# Side-chain requirements for a nanobody against the sulfurtransferase TusA

The site considered here on the sulfurtransferase TusA poses a problem of mixed chemistry. On its largely helical surface, exposed nonpolar side chains lie beside lysines, an arginine and aspartates. Covering nonpolar surface is generally favorable, whereas stripping water from a charge carries a cost, and a binder must reconcile the two within a small area.

The target sequence is: MNADVKVDAKGLSCPMPIVRAKKAIDALESGQVMELETTDKGSVNDFQGWVKQTNHEMLGTEEENGVYRFFVKKV

The starting nanobody sequence is: EVQLVESGGGLVQPGRSLTLSCAASGFTESPDFVGWYRQAPGKQRELVAAILDDEKLYADSVKGRFTISRDNAKNSIYLQMNSLRPEDTALYYCAALDEPKEKVYWGQGTQVTVSS

This is the structural model for those sequences.
């Protein structure tokens, strides 16, 4: 999955992954895709909850070696 | 120095309401992220509600029952908790982000206990 911006939040604790992700997606144009990378399990649930409350579209999720990747399209 | 001081916790019966307050001081600029977290014994701290750039976020377990708000003139963050349940029992922490330093500040917590 290709992304227009990649947000590196690996190694950061809550709330930093969500904060960085929101700043990045607010700077995108409609239809562009953000990739968030995080290693904090608590932030996974918080981030998914946040996306669900927005109009943005979760395109996909991946997990490999403790790294969680989320692909979100700005609507 | 940055300080966050929570108040408003207590022991209440199920179905009742509480309002938590968090007084923030020492920030040079109003935080873009403010939030409430909670931690029950033996569990991980979890996000309850937050405001990030004026967008409100709630945990699924509290949607429709809890409301977060802030008053920038008073440097205060509030959590209105309605229809309280025993599973809401936890130590509630206020959090705020000092964005230039990328540092999260936490209060000492205020205990909320919901029991018959």
């Amino acid at each position: 999955m290709n992304a227009d911006v990649k947000v590196d939040a690996k190694g950061l604790s809550c709330p930093m992954p969500i904060v960085r992700a929101k700043k990045a997606i607010d700077a995108l144009e409609s239809g562009q895709v953000m990739e968030l990378e995080t290693t904090d399990k608590g932030s996974v649930n918080d981030f998914q909850g946040w996306v669900k409350q927005t109009n943005h579209e979760m395109l996909g999720t991946e997990e490999e070696n403790g790294v969680y990747r989320f692909f979100v399209k700005k609507v | 120095e940055v300080q966050l001081v929570e108040s408003g916790g207590g022991l209440v019966q199920p179905g009742r309401s509480l309002t938590l307050s968090c007084a923030a001081s020492g920030f040079t600029e109003s935080p873009d992220f403010v939030g409430w977290y909670r931690q029950a014994p033996g569990k991980q701290r979890e996000l309850v509600a937050a405001i990030l750039d004026d967008e409100k976020l709630y945990a699924d377990s509290v949607k429709g029952r809890f409301t977060i708000s802030r008053d920038n003139a008073k440097n205060s963050i509030y959590l209105q908790m309605n229809s309280l349940r025993p599973e809401d029992t936890a130590l509630y922490y206020c959090a705020a982000l000092d964005e230039p330093k990328e540092k999260v500040y936490w209060g000492q917590g205020t205990q909320v206990t919901v029991s018959s």

Residues are numbered sequentially along each chain, not by an antibody convention. All structures and effects described here come from computation rather than experiment.

In the starting model, the nanobody's three binding loops, CDR1 to CDR3, all meet target V19, while framework residues reach target C14, D46, K52 and Q53. Each step alters the current lead, the highest-ranked design up to that point, and is compared with it.

## 1. D32Y

The change D32Y in CDR1 is expected to enhance affinity. The aspartate only grazes target K23, whereas the tyrosine rests against both V19 and K23, probably because a ring can cover valine and the hydrocarbon stem of lysine together. Binder L52 also gains contact with target W50, and binder D54 forms a salt bridge to target K22. This variant becomes the current lead.

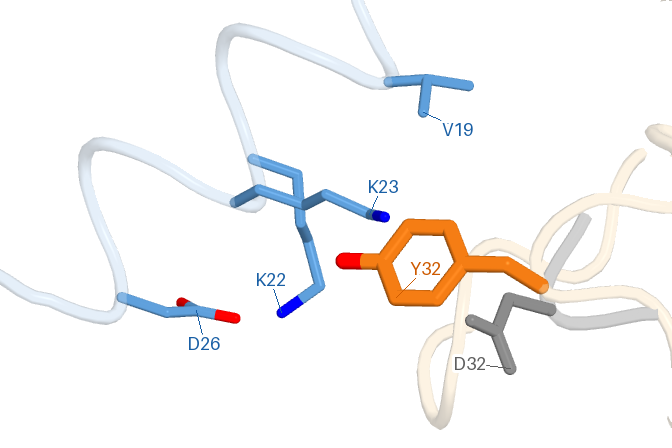
D32Y beside target V19, K22, K23 and D26, with the old side chain gray, the new one orange and target residues blue, as in all close-ups. Each close-up shows one of several predicted models, with close polar atoms joined by dashes; the discussion ignores those that don't recur across predictions.

## 2. F33W and L97R

Combining F33W in CDR1 with L97R in CDR3 is predicted to be strongly deleterious. In the current lead, F33 covers target P15 and V19, and L97 covers target M16 and V19. The variant cannot be placed reliably on the target, so its contacts are unknown. Extra bulk or a charge on this nonpolar patch could be responsible.

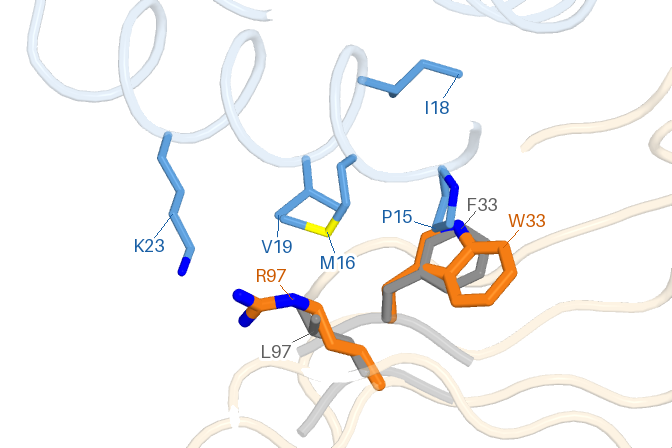
F33W and L97R with target P15, M16, I18, V19 and K23.

## 3. F33G

The F33G variant ranks lower. Glycine has no side chain to replace the ring on target P15 and V19. Binder Y32 also loses target K23, and binder L52 loses target W50, which suggests that the phenylalanine helps to seat its neighbors.

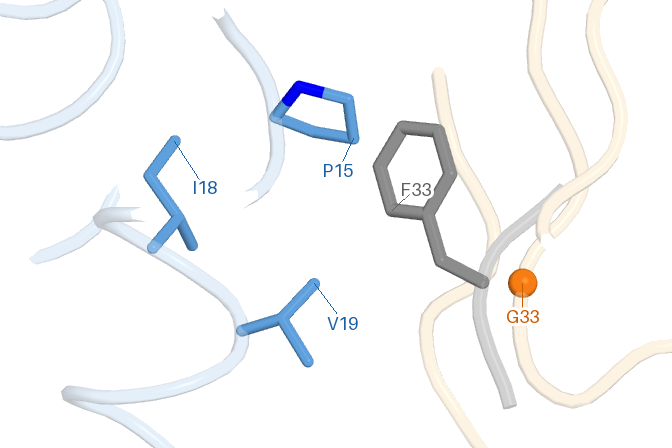
F33G with target P15, I18 and V19.

## 4. D53G and E99D

Together, D53G in CDR2 and E99D in CDR3 are predicted to be beneficial. Glycine removes a carboxylate close to target D26, while the shorter acid at binder position 99 trades a salt bridge with target K23 for marginal contact. Relief of repulsion is a plausible reason, but binder D54 now approaches D26 instead, and neither change is tested alone. Both are carried forward.

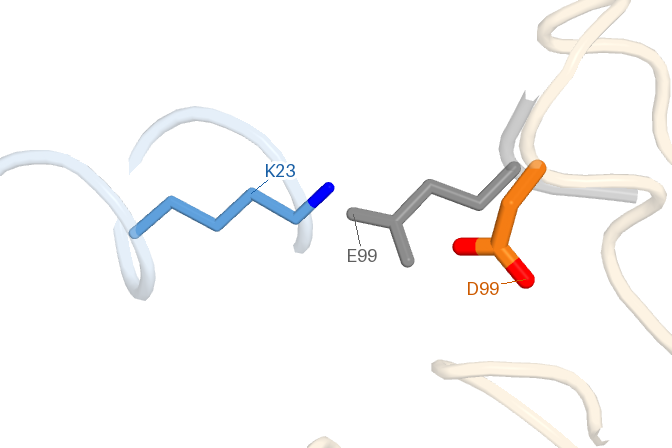
E99D with target K23.

## 5. Y32K and E102Y

The pair Y32K and E102Y is expected to reduce affinity greatly. Binder Y32, which in the current lead spans target V19, K22 and K23, gives way to a lysine with no lasting contact. In CDR3, Y102 spreads over target M16, V19, R20 and K23 but forfeits the glutamate's salt bridge to R20. Binder L52 also loses target V19, and the bridge from binder D54 to target K22 breaks. The new packing apparently cannot repay these losses.

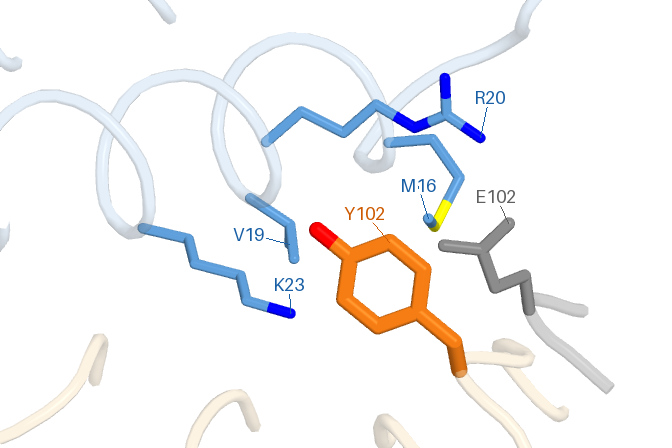
E102Y with target M16, V19, R20 and K23.

## 6. K56L and K101I

Introducing K56L in CDR2 and K101I in CDR3 is predicted to be neutral. Either residue at position 56 merely brushes target Q53, and neither at 101 engages the target consistently. Added hydrophobicity presumably offers little where there is so little to cover, and the current lead is retained.

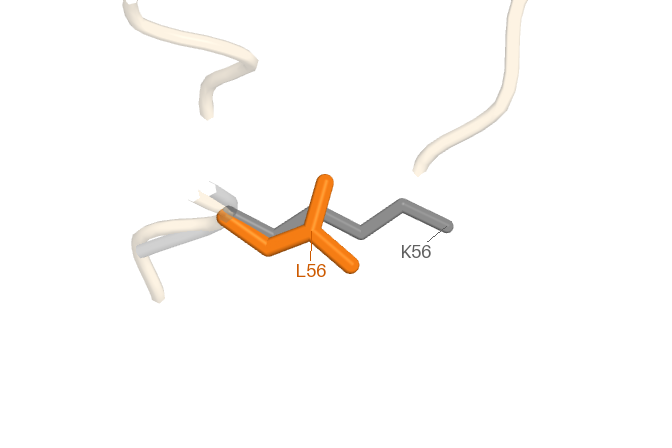
K56L, with no target residue near enough to be drawn.

## 7. Y58H

With Y58H in CDR2, the design ranks about level with the current lead. Both residues hydrogen-bond to target Q53 through the backbone, which probably explains why the exchange matters little. The change is not adopted.

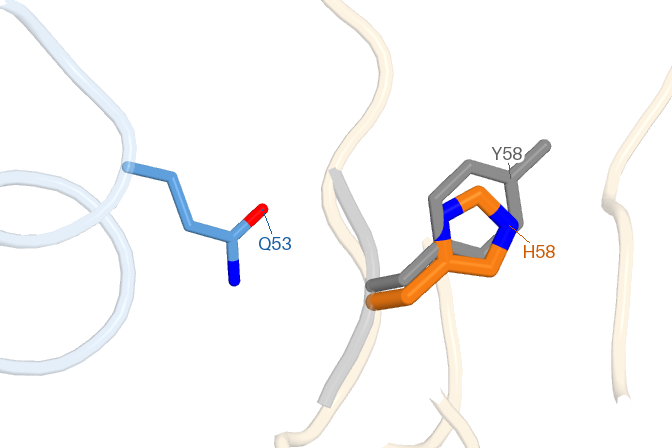
Y58H with target Q53.

## 8. Y32S and L52D

The variant carrying Y32S and L52D ranks far lower. Serine gives up the ring's contacts with target V19, K22 and K23. In CDR2, aspartate keeps the leucine's contact with target K22 but loses V19 and W50, nonpolar partners that are likely ill suited to a carboxylate. Binder D54 also loses its salt bridge to target K22, and binder E55 its hydrogen bond to target W50.

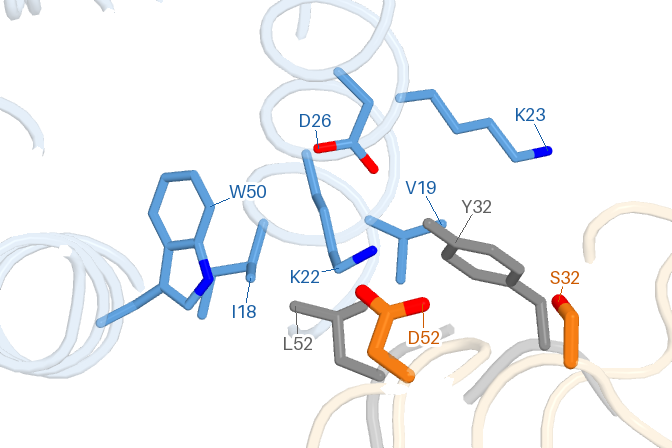
Y32S and L52D with target I18, V19, K22, K23, D26 and W50.

## 9. F33I

The change F33I is predicted to be strongly deleterious. Isoleucine keeps target V19 but no longer reaches P15. Binder Y32 and L52 both lose V19, and Y32 also loses target K23. Hydrophobicity alone therefore seems insufficient, and a side chain branched near the backbone may fit poorly in place of a flat ring.

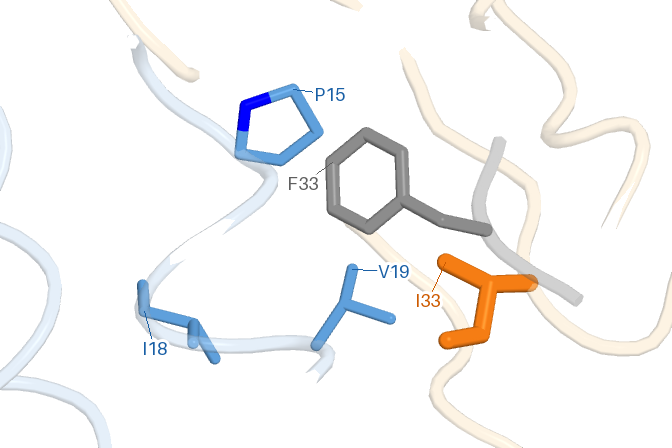
F33I with target P15, I18 and V19.

## 10. L52Y

The substitution L52Y is expected to reduce affinity. Tyrosine retains target V19 and K22 and adds P15 and I18, but it loses W50, while binder Y32 loses target K22. The larger residue touches more of the target yet may disturb the fit that leucine allows.

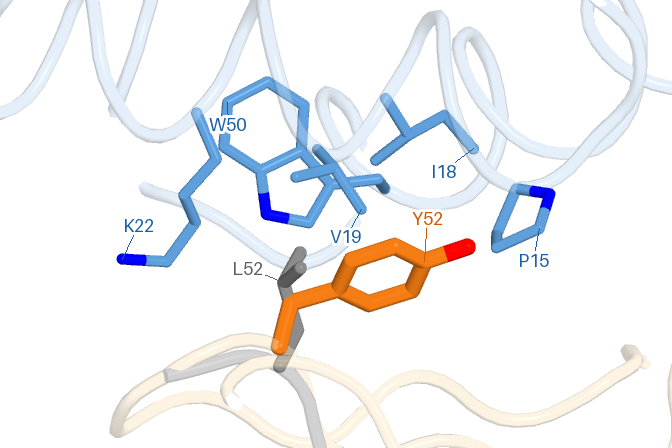
L52Y with target P15, I18, V19, K22 and W50.

## 11. F33A

With F33A, the design ranks far lower. The methyl group misses target P15 and scarcely reaches V19, and binder L52 loses target V19 and W50. This again suggests that the ring supports the surrounding interface, although the contacts do not explain why glycine incurs a smaller penalty.

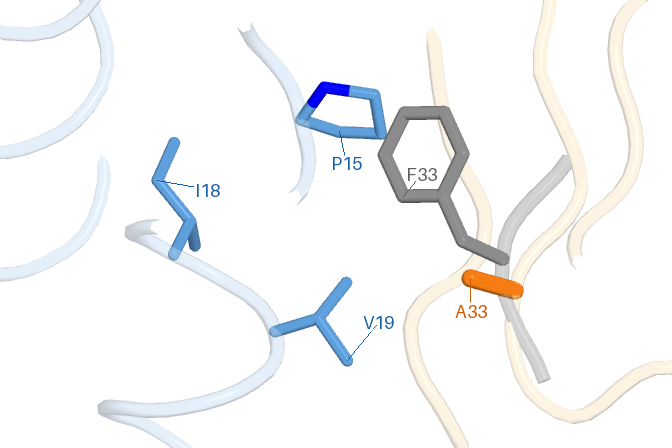
F33A with target P15, I18 and V19.

## 12. E102Y

On its own, E102Y is predicted to be deleterious. Tyrosine keeps the contact with target M16 but loses the salt bridge to R20, and the broader packing of step 5 does not recur. Lost charge pairing or poorly accommodated bulk may contribute. The milder penalty here suggests that Y32K adds to the damage in step 5.

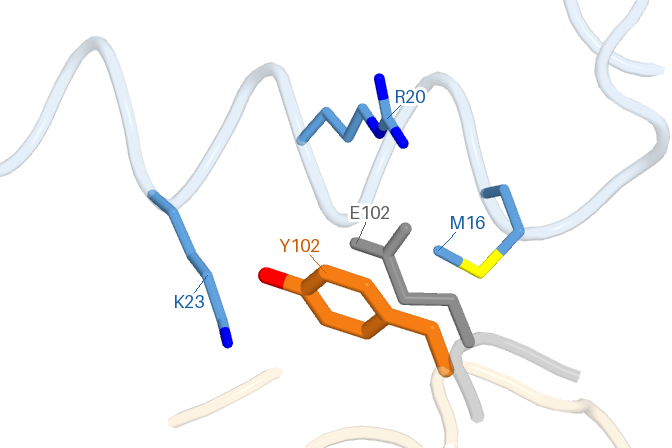
E102Y with target M16, R20 and K23.

## 13. Y58K and E102N

Pairing Y58K with E102N is expected to leave affinity about unchanged. Binder K58 preserves the backbone hydrogen bond to target Q53, while N102 only skims target M16 and R20. Unless the two changes offset each other, the salt bridge to R20 is dispensable, and its loss alone cannot explain step 12. Neither change is kept.

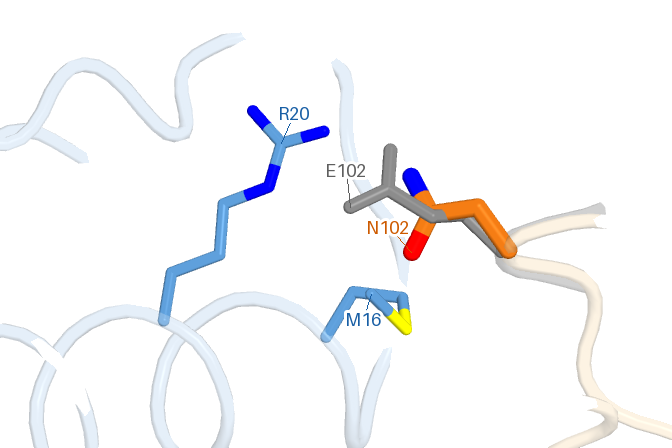
E102N with target M16 and R20.

## 14. F33Y and L57F

The combination of F33Y and L57F ranks lower. Tyrosine still covers target P15 and V19, and F57 in CDR2 adds target Q53 to the leucine's contact with W50. Framework Y37, however, loses target C14. Either enlargement might shift the binder, but their effects cannot be separated.

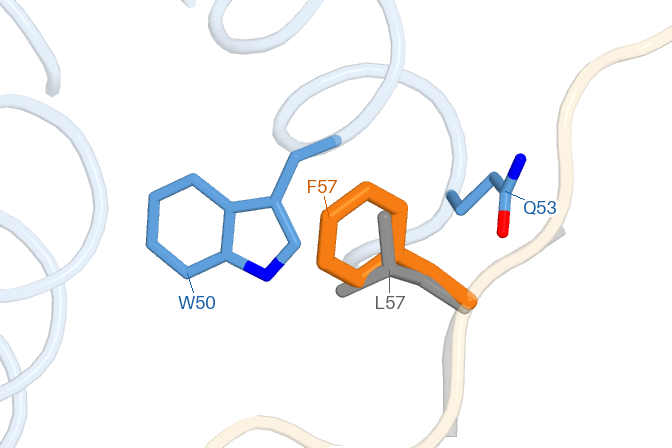
L57F with target W50 and Q53.

## 15. L52K and E55K

The CDR2 changes L52K and E55K are expected to reduce affinity sharply. In the current lead, L52 lies against target V19, K22 and W50, while E55 touches K22 and hydrogen-bonds to W50. No dependable binding arrangement emerges for the variant. Repulsion between the new lysines and target K22 is a reasonable inference, as is lost nonpolar packing.

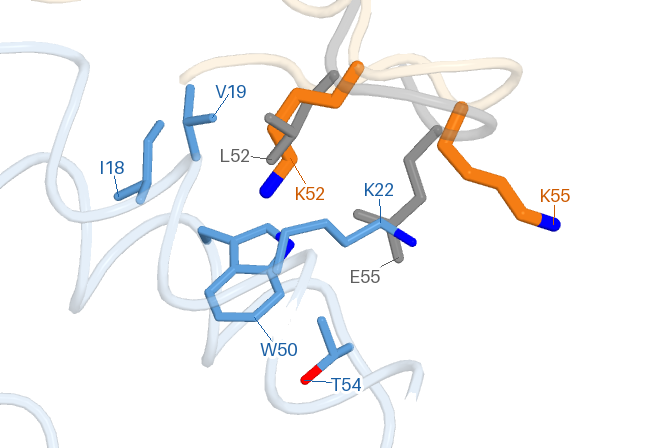
L52K and E55K laid onto the earlier design's pose, with target I18, V19, K22, W50 and T54.

## 16. Y32S

Made alone, Y32S is predicted to be deleterious. Serine maintains none of the tyrosine's contacts with target V19, K22 and K23, presumably because it is too short. The penalty is smaller than in step 8, implying that L52D carries a cost of its own there.

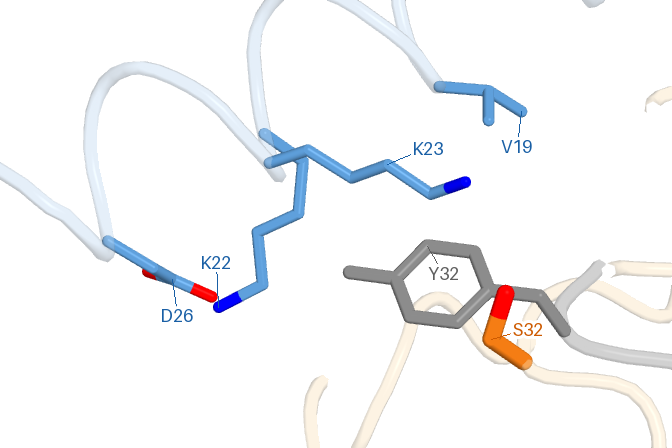
Y32S with target V19, K22, K23 and D26.

## 17. Y32F and V104A

Together, Y32F and V104A are expected to enhance affinity. Phenylalanine preserves the contacts with target V19, K22 and K23, so these do not require the hydroxyl. In CDR3, alanine keeps target P15 but releases M16, and framework W106 gains contact with target C14. The smaller residue may let the framework approach, although neither change can be credited alone. Both are retained.

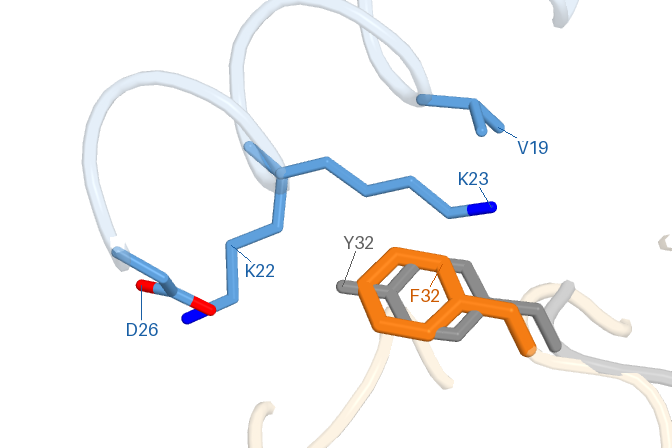
Y32F with target V19, K22, K23 and D26.

## The resulting design and the preferences of the site

The design from step 17 is the best overall. It ranks far higher than the start, from which it differs by D32F, D53G, E99D and V104A, and its interface is predicted with confidence.

Its sequence is: EVQLVESGGGLVQPGRSLTLSCAASGFTESPFFVGWYRQAPGKQRELVAAILGDEKLYADSVKGRFTISRDNAKNSIYLQMNSLRPEDTALYYCAALDDPKEKAYWGQGTQVTVSS

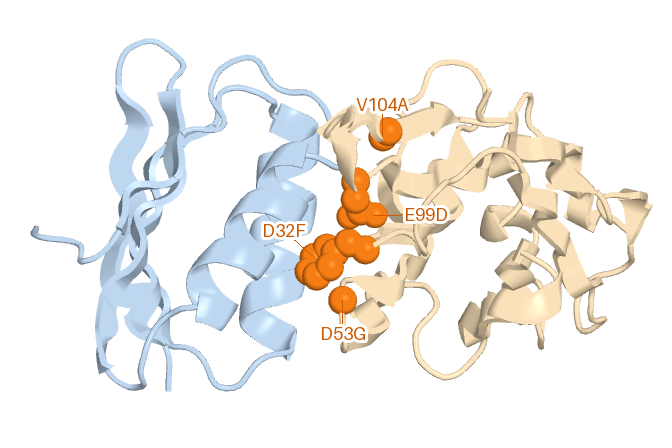
The whole final complex, with the target pale blue, the binder pale orange and side chains that differ from the start as orange spheres.

The predictions favor a closely fitted nonpolar core around target V19. At binder position 32 they favor an aromatic ring that also lies along target K22 and K23, at 33 phenylalanine over target P15, and at 52 leucine reaching target W50. Binder L57 and L97 extend this surface, although neither is varied alone.

Around the core, binder acids at 54 and 55 pair with target K22, the acid at 99 with K23 and the acid at 102 with R20, though not every bridge appears essential. Small residues at binder positions 53 and 104 are favored within the pairs tested, while positions 56, 58 and 101 tolerate the replacements tried.

The predictions disfavor removing the ring at binder position 32 or 33 and placing tyrosine at 52 or 102. They also weigh against combinations that enlarge both 33 and 57, introduce charge into the nonpolar core or set lysines opposite target K22.